# Reading a minibinder's interface with a glycosyltransferase

The target is an MGT family glycosyltransferase from Edaphobacter lichenicola, possibly a single domain of the full protein. The site is a mostly helical surface toward the end of its sequence, where aromatic side chains lie among arginines and lysines.

Target sequence: MGTLVNGLDHAYKAILEAAEKLQEVQLVLSVGLSINPDDLRPTPPDAIIVRTAPQLQLLKRAALCITHAGLNTTLEALAQGVPMVAVPIGYDQPGVAARIEYHRVGRSLEIAALTGENMLEAIREVLKNWSYRARARYFQKVIKRTRGLEVAADRIEEAFKTGTIFPPI

Starting minibinder: SLFDLIYKIIKDFYNRTKSLGFKSMDEFFQPFLDYLFENFDVEKLFSLDEIIKSLKKVKKYFEEEIWKKDQ

Predicted structure:
Amino acid sequence: MGTLVNGLDHAYKAILEAAEKLQEVQLVLSVGLSINPDDLRPTPPDAIIVRTAPQLQLLKRAALCITHAGLNTTLEALAQGVPMVAVPIGYDQPGVAARIEYHRVGRSLEIAALTGENMLEAIREVLKNWSYRARARYFQKVIKRTRGLEVAADRIEEAFKTGTIFPPI
Amino acid sequence: SLFDLIYKIIKDFYNRTKSLGFKSMDEFFQPFLDYLFENFDVEKLFSLDEIIKSLKKVKKYFEEEIWKKDQ
């Protein structure tokens, strides 16, 4: 979850409520510079809540990424083979979230309908159903096979905007 | 066939990782997926849908014929 938009507090609340019921999962929540982490209390005692986090390093170790479905974050998660739960807010995010659902590399939840319960269900589904990670790993291999990171990002970005999967080189 | 290929690979991986003591088929299957995609370029020859379909069949057959019988 990155940049602040309408409903951002609602999304963080739902994530934190879901985290209270998850076992053997370490939550790292990055709230950006505009939100004081203390304003989200009470929080699960094992959750790590920070203003900023090293996203690439965390994604290398992540089982799942909860994101607003910004294109850059989506491509970074796929580059690390990480499936997603998307909560689109505005801009191009609903379209990217729709592609996440279409390719089944994650689930998408509408912010207006978001609750702790449906966030928990989405997280459990993505973690339990092995096919989400397998599909993310497929796209990871496609990205790795193309020339350079910038070329790979352009090709995957085009597929997510146009629905075309890049052929192997 | 892709089923035959994946089935051979999962059996080999299972035999080489038995000592790690995976507690469930699901706990075993995730590292197997990582091993598969790291060491074999199945995406070069097969579509995503073909790969997922074959993985579903292999997982079910391997669990019933190998995993459960070893428990």

All structures here are computer models, and every effect on binding is calculated from them rather than measured. Replacements are always in the 71-residue binder, and residues numbered above 100 belong to the target. Each variant is made from the baseline, the best design so far, and takes its place only if predicted binding improves.

## Helix 2 and the adjoining loop

What happens with Leu33→Tyr and Phe40→Glu? Leu33 in helix 2 rests against the target's Trp130 and Ala134, while Phe40 in the loop grazes Lys141.

Prediction: A large loss, with no reliable placement of the binder. Tyrosine may be too bulky beside Ala134, although the new loop charge could also be responsible.

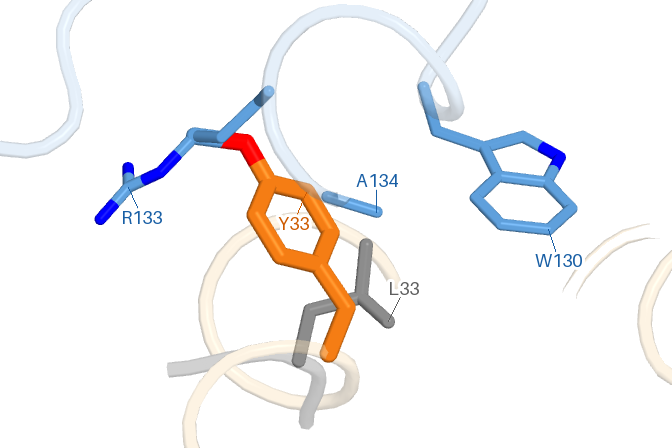
Leu33→Tyr beside Trp130, Arg133 and Ala134, with the old side chain gray, the new one orange and target residues blue. Here and below, any dashes link polar atoms that lie close in one sampled model; the text follows the consensus of the predictions, so the two can differ.

How does the loop take Lys44→Asp with Phe46→Leu? Lys44 lies against the similarly charged Arg145, and Phe46 just reaches Tyr138.

Prediction: This is a much poorer predicted binder. Its position is uncertain, so contacts cannot explain why a seemingly sensible charge reversal fares badly in this pair.

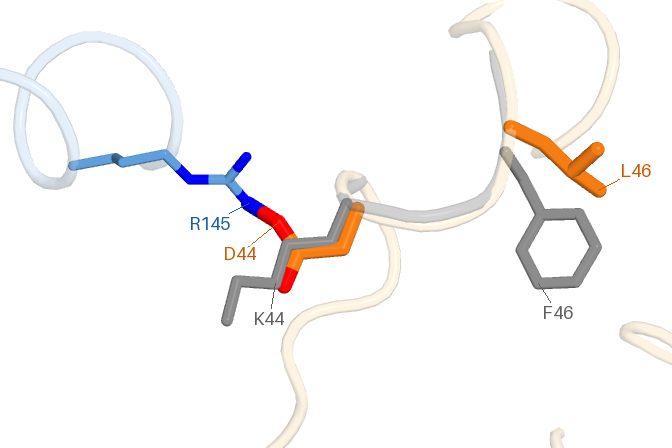
Lys44→Asp and Phe46→Leu with the target's Arg145.

## Helix 3 and the surface around Trp130

What about a neutral loop residue, Lys44→Ser, together with Ile52→Val? Lys44 touches Arg145, and Ile52 in helix 3 meets Trp130, Ser131 and Arg135.

Prediction: Binding is reduced. Ser44 hardly reaches Arg145 and Val52 loses Ser131, though the binder's Glu43 gains a salt bridge to Lys141. The shorter side chains probably give up useful packing.

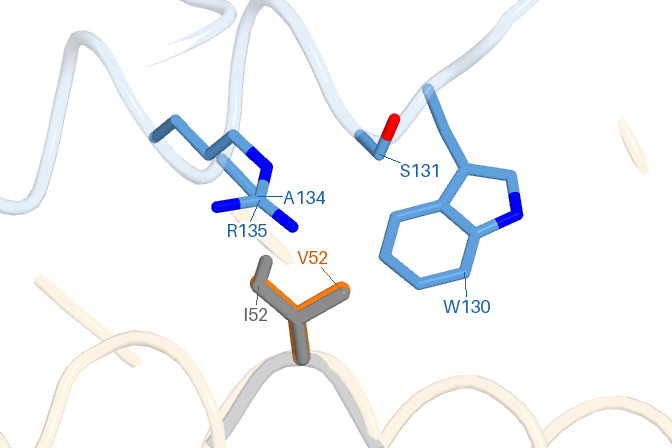
Ile52→Val among the target's Trp130, Ser131, Ala134 and Arg135.

How do Ile52→Leu and Lys59→Ile fare? Both original residues touch Trp130, with Ile52 also reaching Ser131 and Arg135.

Prediction: The pair is harmful, and the model finds no dependable arrangement. Altered branching at either position may fit poorly around the tryptophan.

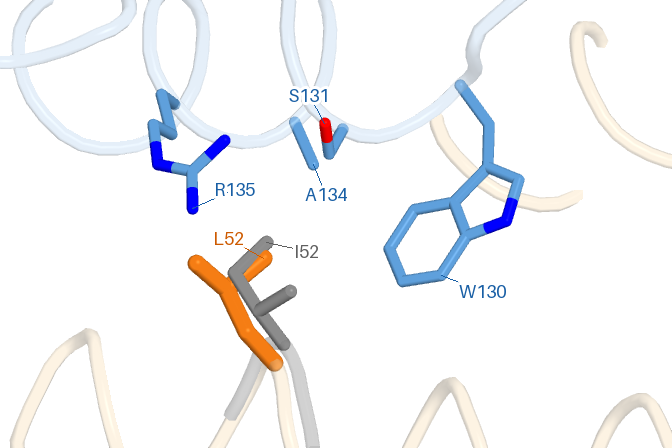
Ile52→Leu beside the target's Trp130, Ser131 and Arg135.

What follows from Leu33→Ile and Lys56→Glu? Leu33 contacts Trp130 and Ala134, and Lys56 lies against Trp130.

Prediction: Binding is improved, and both replacements enter the baseline. Each keeps its partners, while the binder's Gln30 gains packing against Trp130 and Phe40 gains a backbone hydrogen bond to Lys141. The binder may sit more snugly, but neither replacement can be credited alone.

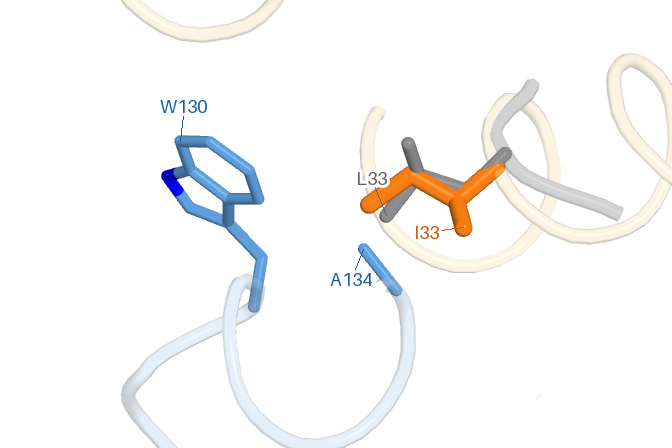
Leu33→Ile next to the target's Trp130 and Ala134.

What if two acids arrive, Lys44→Glu and Ile52→Glu? Lys44 sits beside Arg145, and Ile52 now rests on Trp130 and Arg135.

Prediction: A loss. Glu44 still touches Arg145. Glu52 keeps Trp130, hydrogen-bonds to Ser131 and forms a salt bridge with Arg135, as does the binder's Asp49. These polar contacts may not repay the cost of drawing a charge out of water, or losing Lys44 may matter.

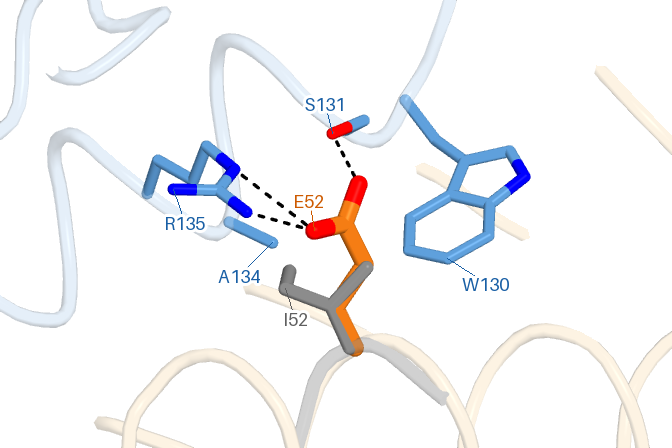
Ile52→Glu with the target's Trp130, Ser131 and Arg135.

## The loop facing Lys141 and Arg145

What does Glu43→Trp do on its own? Glu43 leans on Tyr138 and Lys141 and makes salt bridges to Lys141 and Arg145.

Prediction: The replacement is harmful. Trp43 touches all three residues but cannot pair with their charges. Nearby, Phe40 loses its hydrogen bond, Asp41 its bridge to Lys141, and Lys44 its packing against Arg145. The acid seems to help position the whole loop.

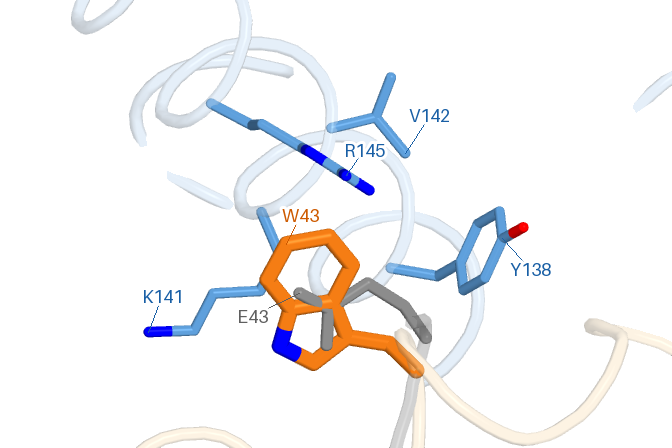
Glu43→Trp among the target's Tyr138, Lys141, Val142 and Arg145.

How does Lys44→Glu behave alongside Lys59→Leu? These lysines contact Arg145 and Trp130, respectively.

Prediction: The variant is a poorer binder. Glu44 forms a salt bridge with Arg145 and Leu59 stays on Trp130, but Gln30 shifts from Trp130 to Arg133 and Phe40 loses its hydrogen bond. Those disturbances may outweigh the new bridge.

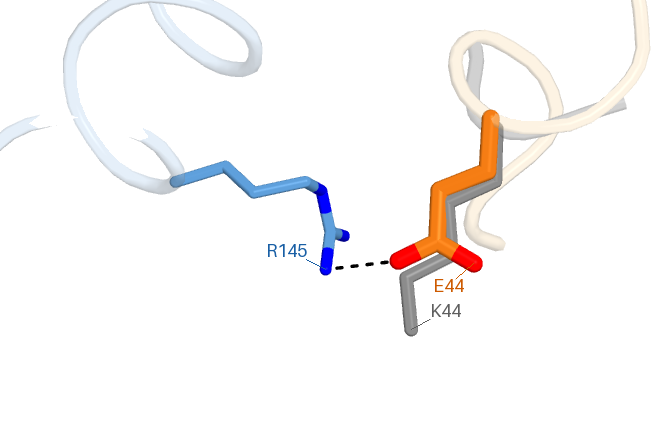
Lys44→Glu beside the target's Arg145.

And the shorter acid, Lys44→Asp, combined with Glu56→Trp? In the baseline, Lys44 meets Arg145 and Glu56 meets Trp130.

Prediction: Binding is reduced. Asp44 pairs with Arg145 and Trp56 touches Trp130, yet the binder's Ile52 comes away from Trp130 and its Phe37 loses packing against Lys141. Again, a new salt bridge apparently fails to offset changes elsewhere.

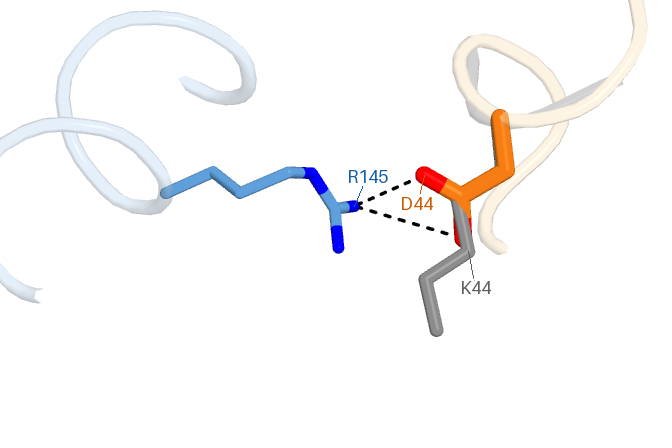
Lys44→Asp beside the target's Arg145.

## The helices facing Arg133, Arg135 and Arg137

What comes of two more hydrophobic residues, Gln30→Trp and Glu56→Met? Both originals touch Trp130, and Gln30 also hydrogen-bonds to the backbone of Leu127.

Prediction: A loss. Met56 keeps Trp130, but Trp30 lies against Arg133 without the backbone bond, and Ile33 loses Trp130. Glutamine's small polar tip probably suits this edge better than a large ring.

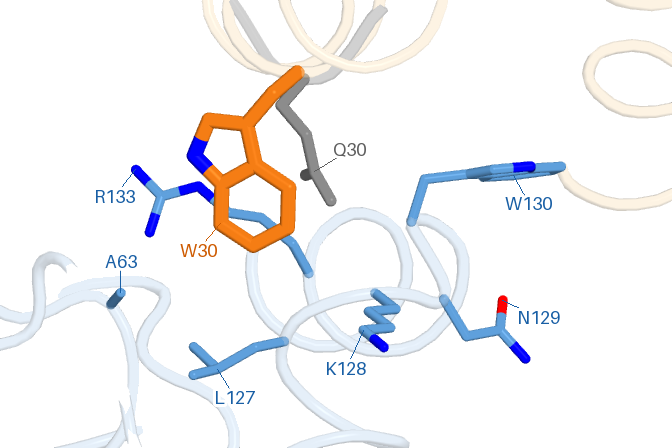
Gln30→Trp near the target's Leu127, Lys128, Trp130 and Arg133.

Does one methylene group matter in Glu38→Asp? Glu38, in helix 2, lies against Arg137 and forms a salt bridge with it.

Prediction: The replacement is helpful, and Asp38 joins the baseline. The bridge survives, although this residue's packing against Arg137 and that of Phe37 against Lys141 disappear. A shorter acid may sacrifice less flexibility in making the same bridge, but the contacts alone do not explain the gain.

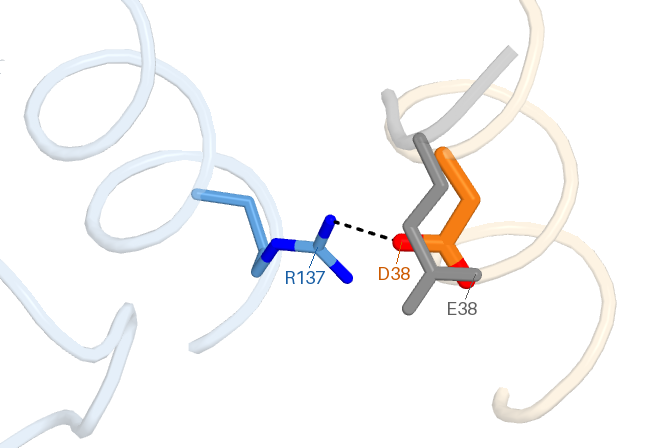
Glu38→Asp with the target's Arg137.

What happens with Asp34→Gln and Ile52→Trp? Asp34 bridges both Arg133 and Arg137, while Ile52 sits against Trp130 and Arg135.

Prediction: Binding is greatly reduced, and no trustworthy complex emerges. Glutamine lacks the charge for those bridges and tryptophan may crowd its neighbours, so either could be responsible.

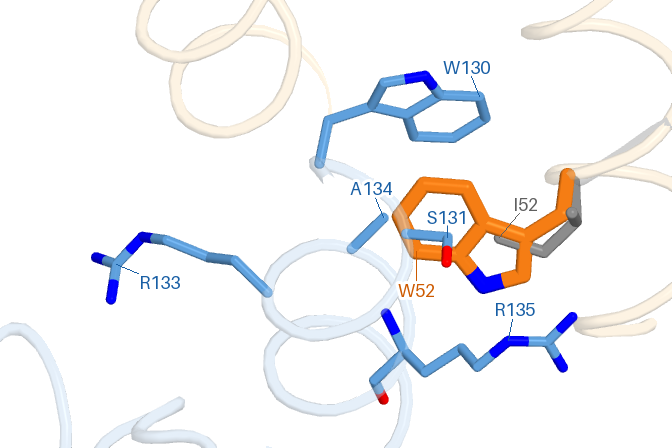
Ile52→Trp near the target's Trp130, Ser131 and Arg135, with the variant overlaid on the baseline's pose.

How about Leu48→Asp with Glu56→Arg? Leu48 in helix 3 contacts Arg135, Tyr138 and Phe139, and Glu56 contacts Trp130.

Prediction: Binding is essentially unchanged, so the baseline stays. Asp48 loses Phe139 but keeps Tyr138 and pairs with Arg135, while Arg56 remains on Trp130. Asp49 also gains a bridge to Arg135, and Ile52 reaches Ser131. Charge pairing may compensate for lost hydrophobic contact.

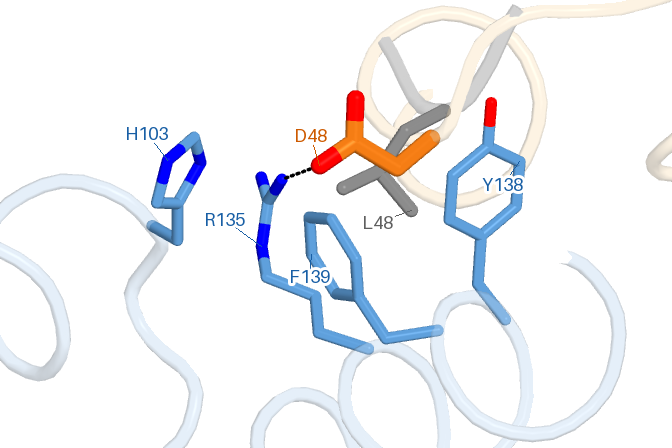
Leu48→Asp among the target's Arg135, Tyr138 and Phe139.

What if two acids become amides, Asp34→Asn and Glu56→Asn? Asp34 pairs with Arg133 and Arg137, and Glu56 rests on Trp130.

Prediction: This is a poorer predicted binder. Asn56 keeps its contact, but Asn34 offers only a hydrogen bond to Arg137 in place of the salt bridges. Because asparagine closely matches aspartate in shape, the missing charge at position 34 is a likely cause.

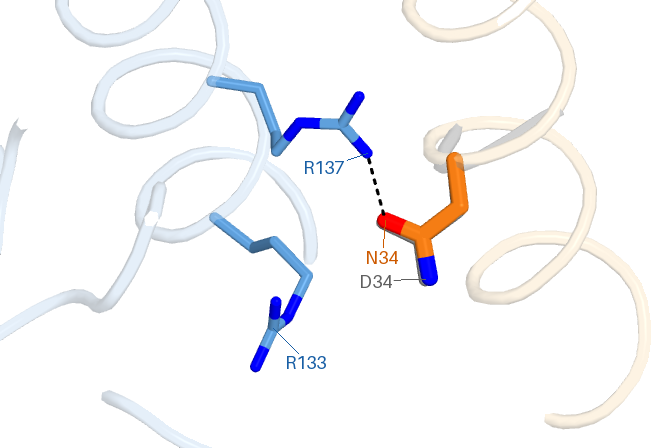
Asp34→Asn facing the target's Arg133 and Arg137.

What is the effect of Asp38→Pro? Asp38 holds a salt bridge to Arg137.

Prediction: A large loss, leaving the binder's placement unresolved. Proline has neither a charge nor a backbone amide hydrogen, so it probably disturbs helix 2 as well as removing the bridge.

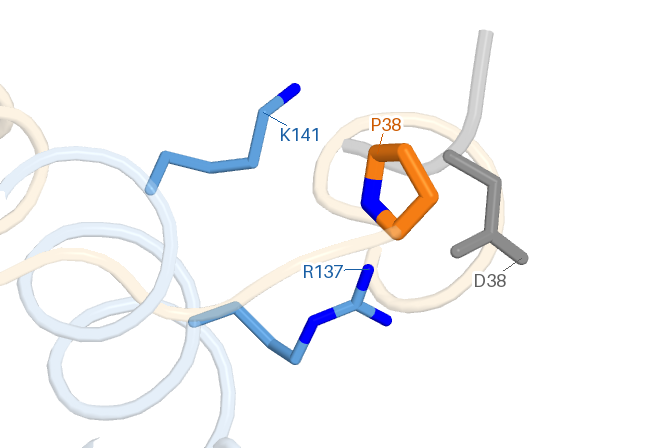
Asp38→Pro near the target's Arg137 and Lys141, with the variant overlaid on the baseline's pose.

## Contacts around Tyr138, Lys141 and Trp130

How do Phe40→Tyr and Leu48→Val fare together? Phe40 makes a backbone hydrogen bond to Lys141, and Leu48 touches Arg135, Tyr138 and Phe139.

Prediction: A gain, and both replacements are carried forward. Tyr40 keeps the hydrogen bond and Val48 gives up only Phe139. Asp49 gains a bridge to Arg135, and the charge of Lys44 no longer sits close to Arg145. Better electrostatics may explain the result, though the two contributions are not separated.

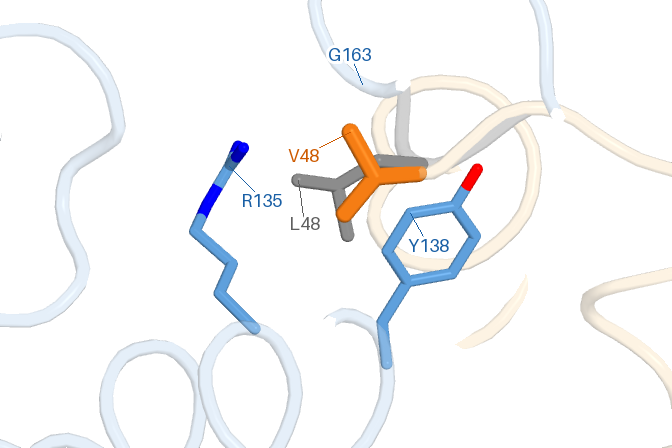
Leu48→Val beside the target's Arg135 and Tyr138, with the earlier binder overlaid on the variant's pose.

What follows from Phe46→Tyr with the reversal Val48→Leu? Phe46 only brushes Tyr138, while Val48 rests against Arg135 and Tyr138.

Prediction: The pair is harmless but brings no gain, and is not kept. Tyr46 remains peripheral. Leu48 recovers Phe139, but Asp49 loses its bridge and Lys44 brings its charge near Arg145 again. These effects may roughly cancel.

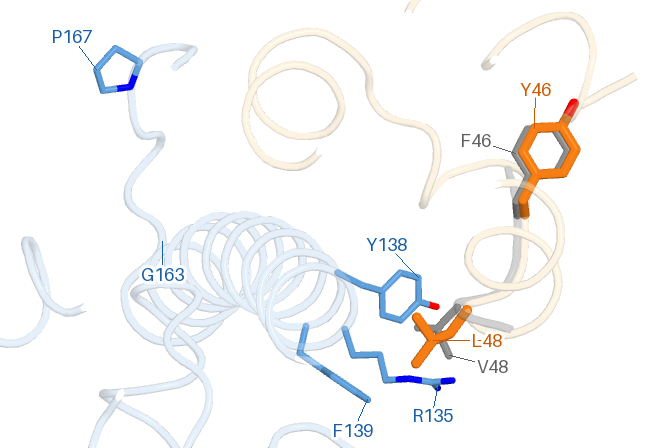
Val48→Leu and Phe46→Tyr with the target's Arg135, Tyr138 and Phe139.

What about Asp34→Tyr with Val48→Asp? Asp34 bridges Arg133 and Arg137, and Val48 contacts Arg135 and Tyr138.

Prediction: The variant is a far poorer binder, with no credible docking arrangement. Since aspartate at position 48 is tolerated in an earlier pairing, suspicion falls mainly on replacing Asp34.

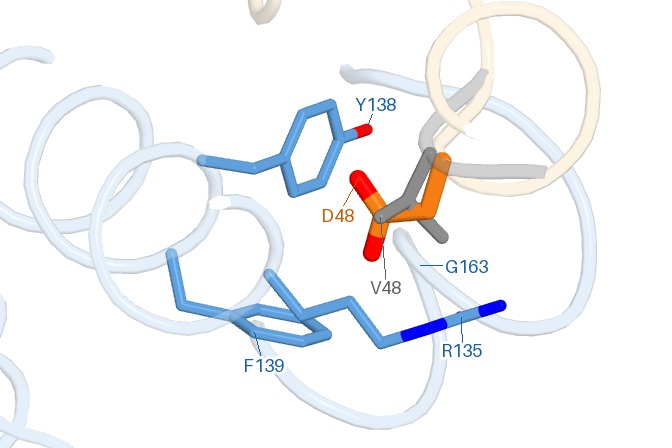
Val48→Asp near the target's Arg135, Tyr138 and Phe139, with the variant overlaid on the baseline's pose.

What do Phe29→Leu and Tyr40→Phe do? Phe29 in helix 2 lies against Trp130, and Tyr40 has the backbone hydrogen bond to Lys141.

Prediction: Binding is sharply reduced. Leu29 still touches Trp130, but Gln30 loses both that tryptophan and a hydrogen bond to the backbone of Lys128. Phe40 only skims Lys141. Both regions seem to loosen, and either replacement could account for the loss.

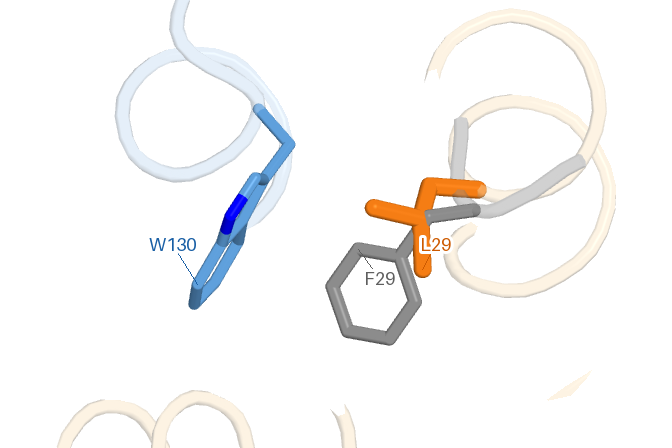
Phe29→Leu against the target's Trp130.

## The whole interface

The best predicted binder carries Leu33→Ile, Glu38→Asp, Phe40→Tyr, Leu48→Val and Lys56→Glu. Together they give a large predicted gain over the start and a confidently modelled interface.

Final sequence: SLFDLIYKIIKDFYNRTKSLGFKSMDEFFQPFIDYLFDNYDVEKLFSVDEIIKSLEKVKKYFEEEIWKKDQ

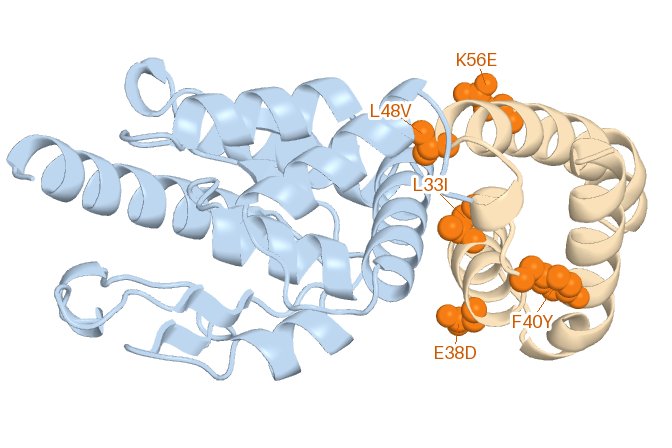
The final complex, with the target pale blue, the binder pale orange and side chains that differ from the start as orange spheres.

The predictions favor a binder that covers the target's aromatic residues with closely fitting hydrophobic side chains. Phe29, Ile33, Ile52 and Leu55 gather around Trp130, joined by Glu56 and Lys59, while the amide of Gln30 suits the nearby target backbone. Phe37, Val48 and Ile51 cover Tyr138. Positions 48 and 56 appear to allow some variety.

Around this packing, the predictions favor acids facing the target's positive charges: Asp34 at Arg133 and Arg137, the short Asp38 at Arg137, and Glu43 at Lys141 and Arg145. Asp41 and Asp49 add bridges to Lys141 and Arg135, and Tyr40 ties the loop to Lys141 through a backbone hydrogen bond.

They disfavor proline at position 38 and tryptophan at 43. Paired replacements also argue against removing the charge at 34, shrinking the ring at 29, or adding large rings at 30, 33 or 52. Every variant replacing Lys44 is a predicted loss, even when it gains a salt bridge, so a new charge pair appears worthwhile only if the surrounding packing and hydrogen bonds survive.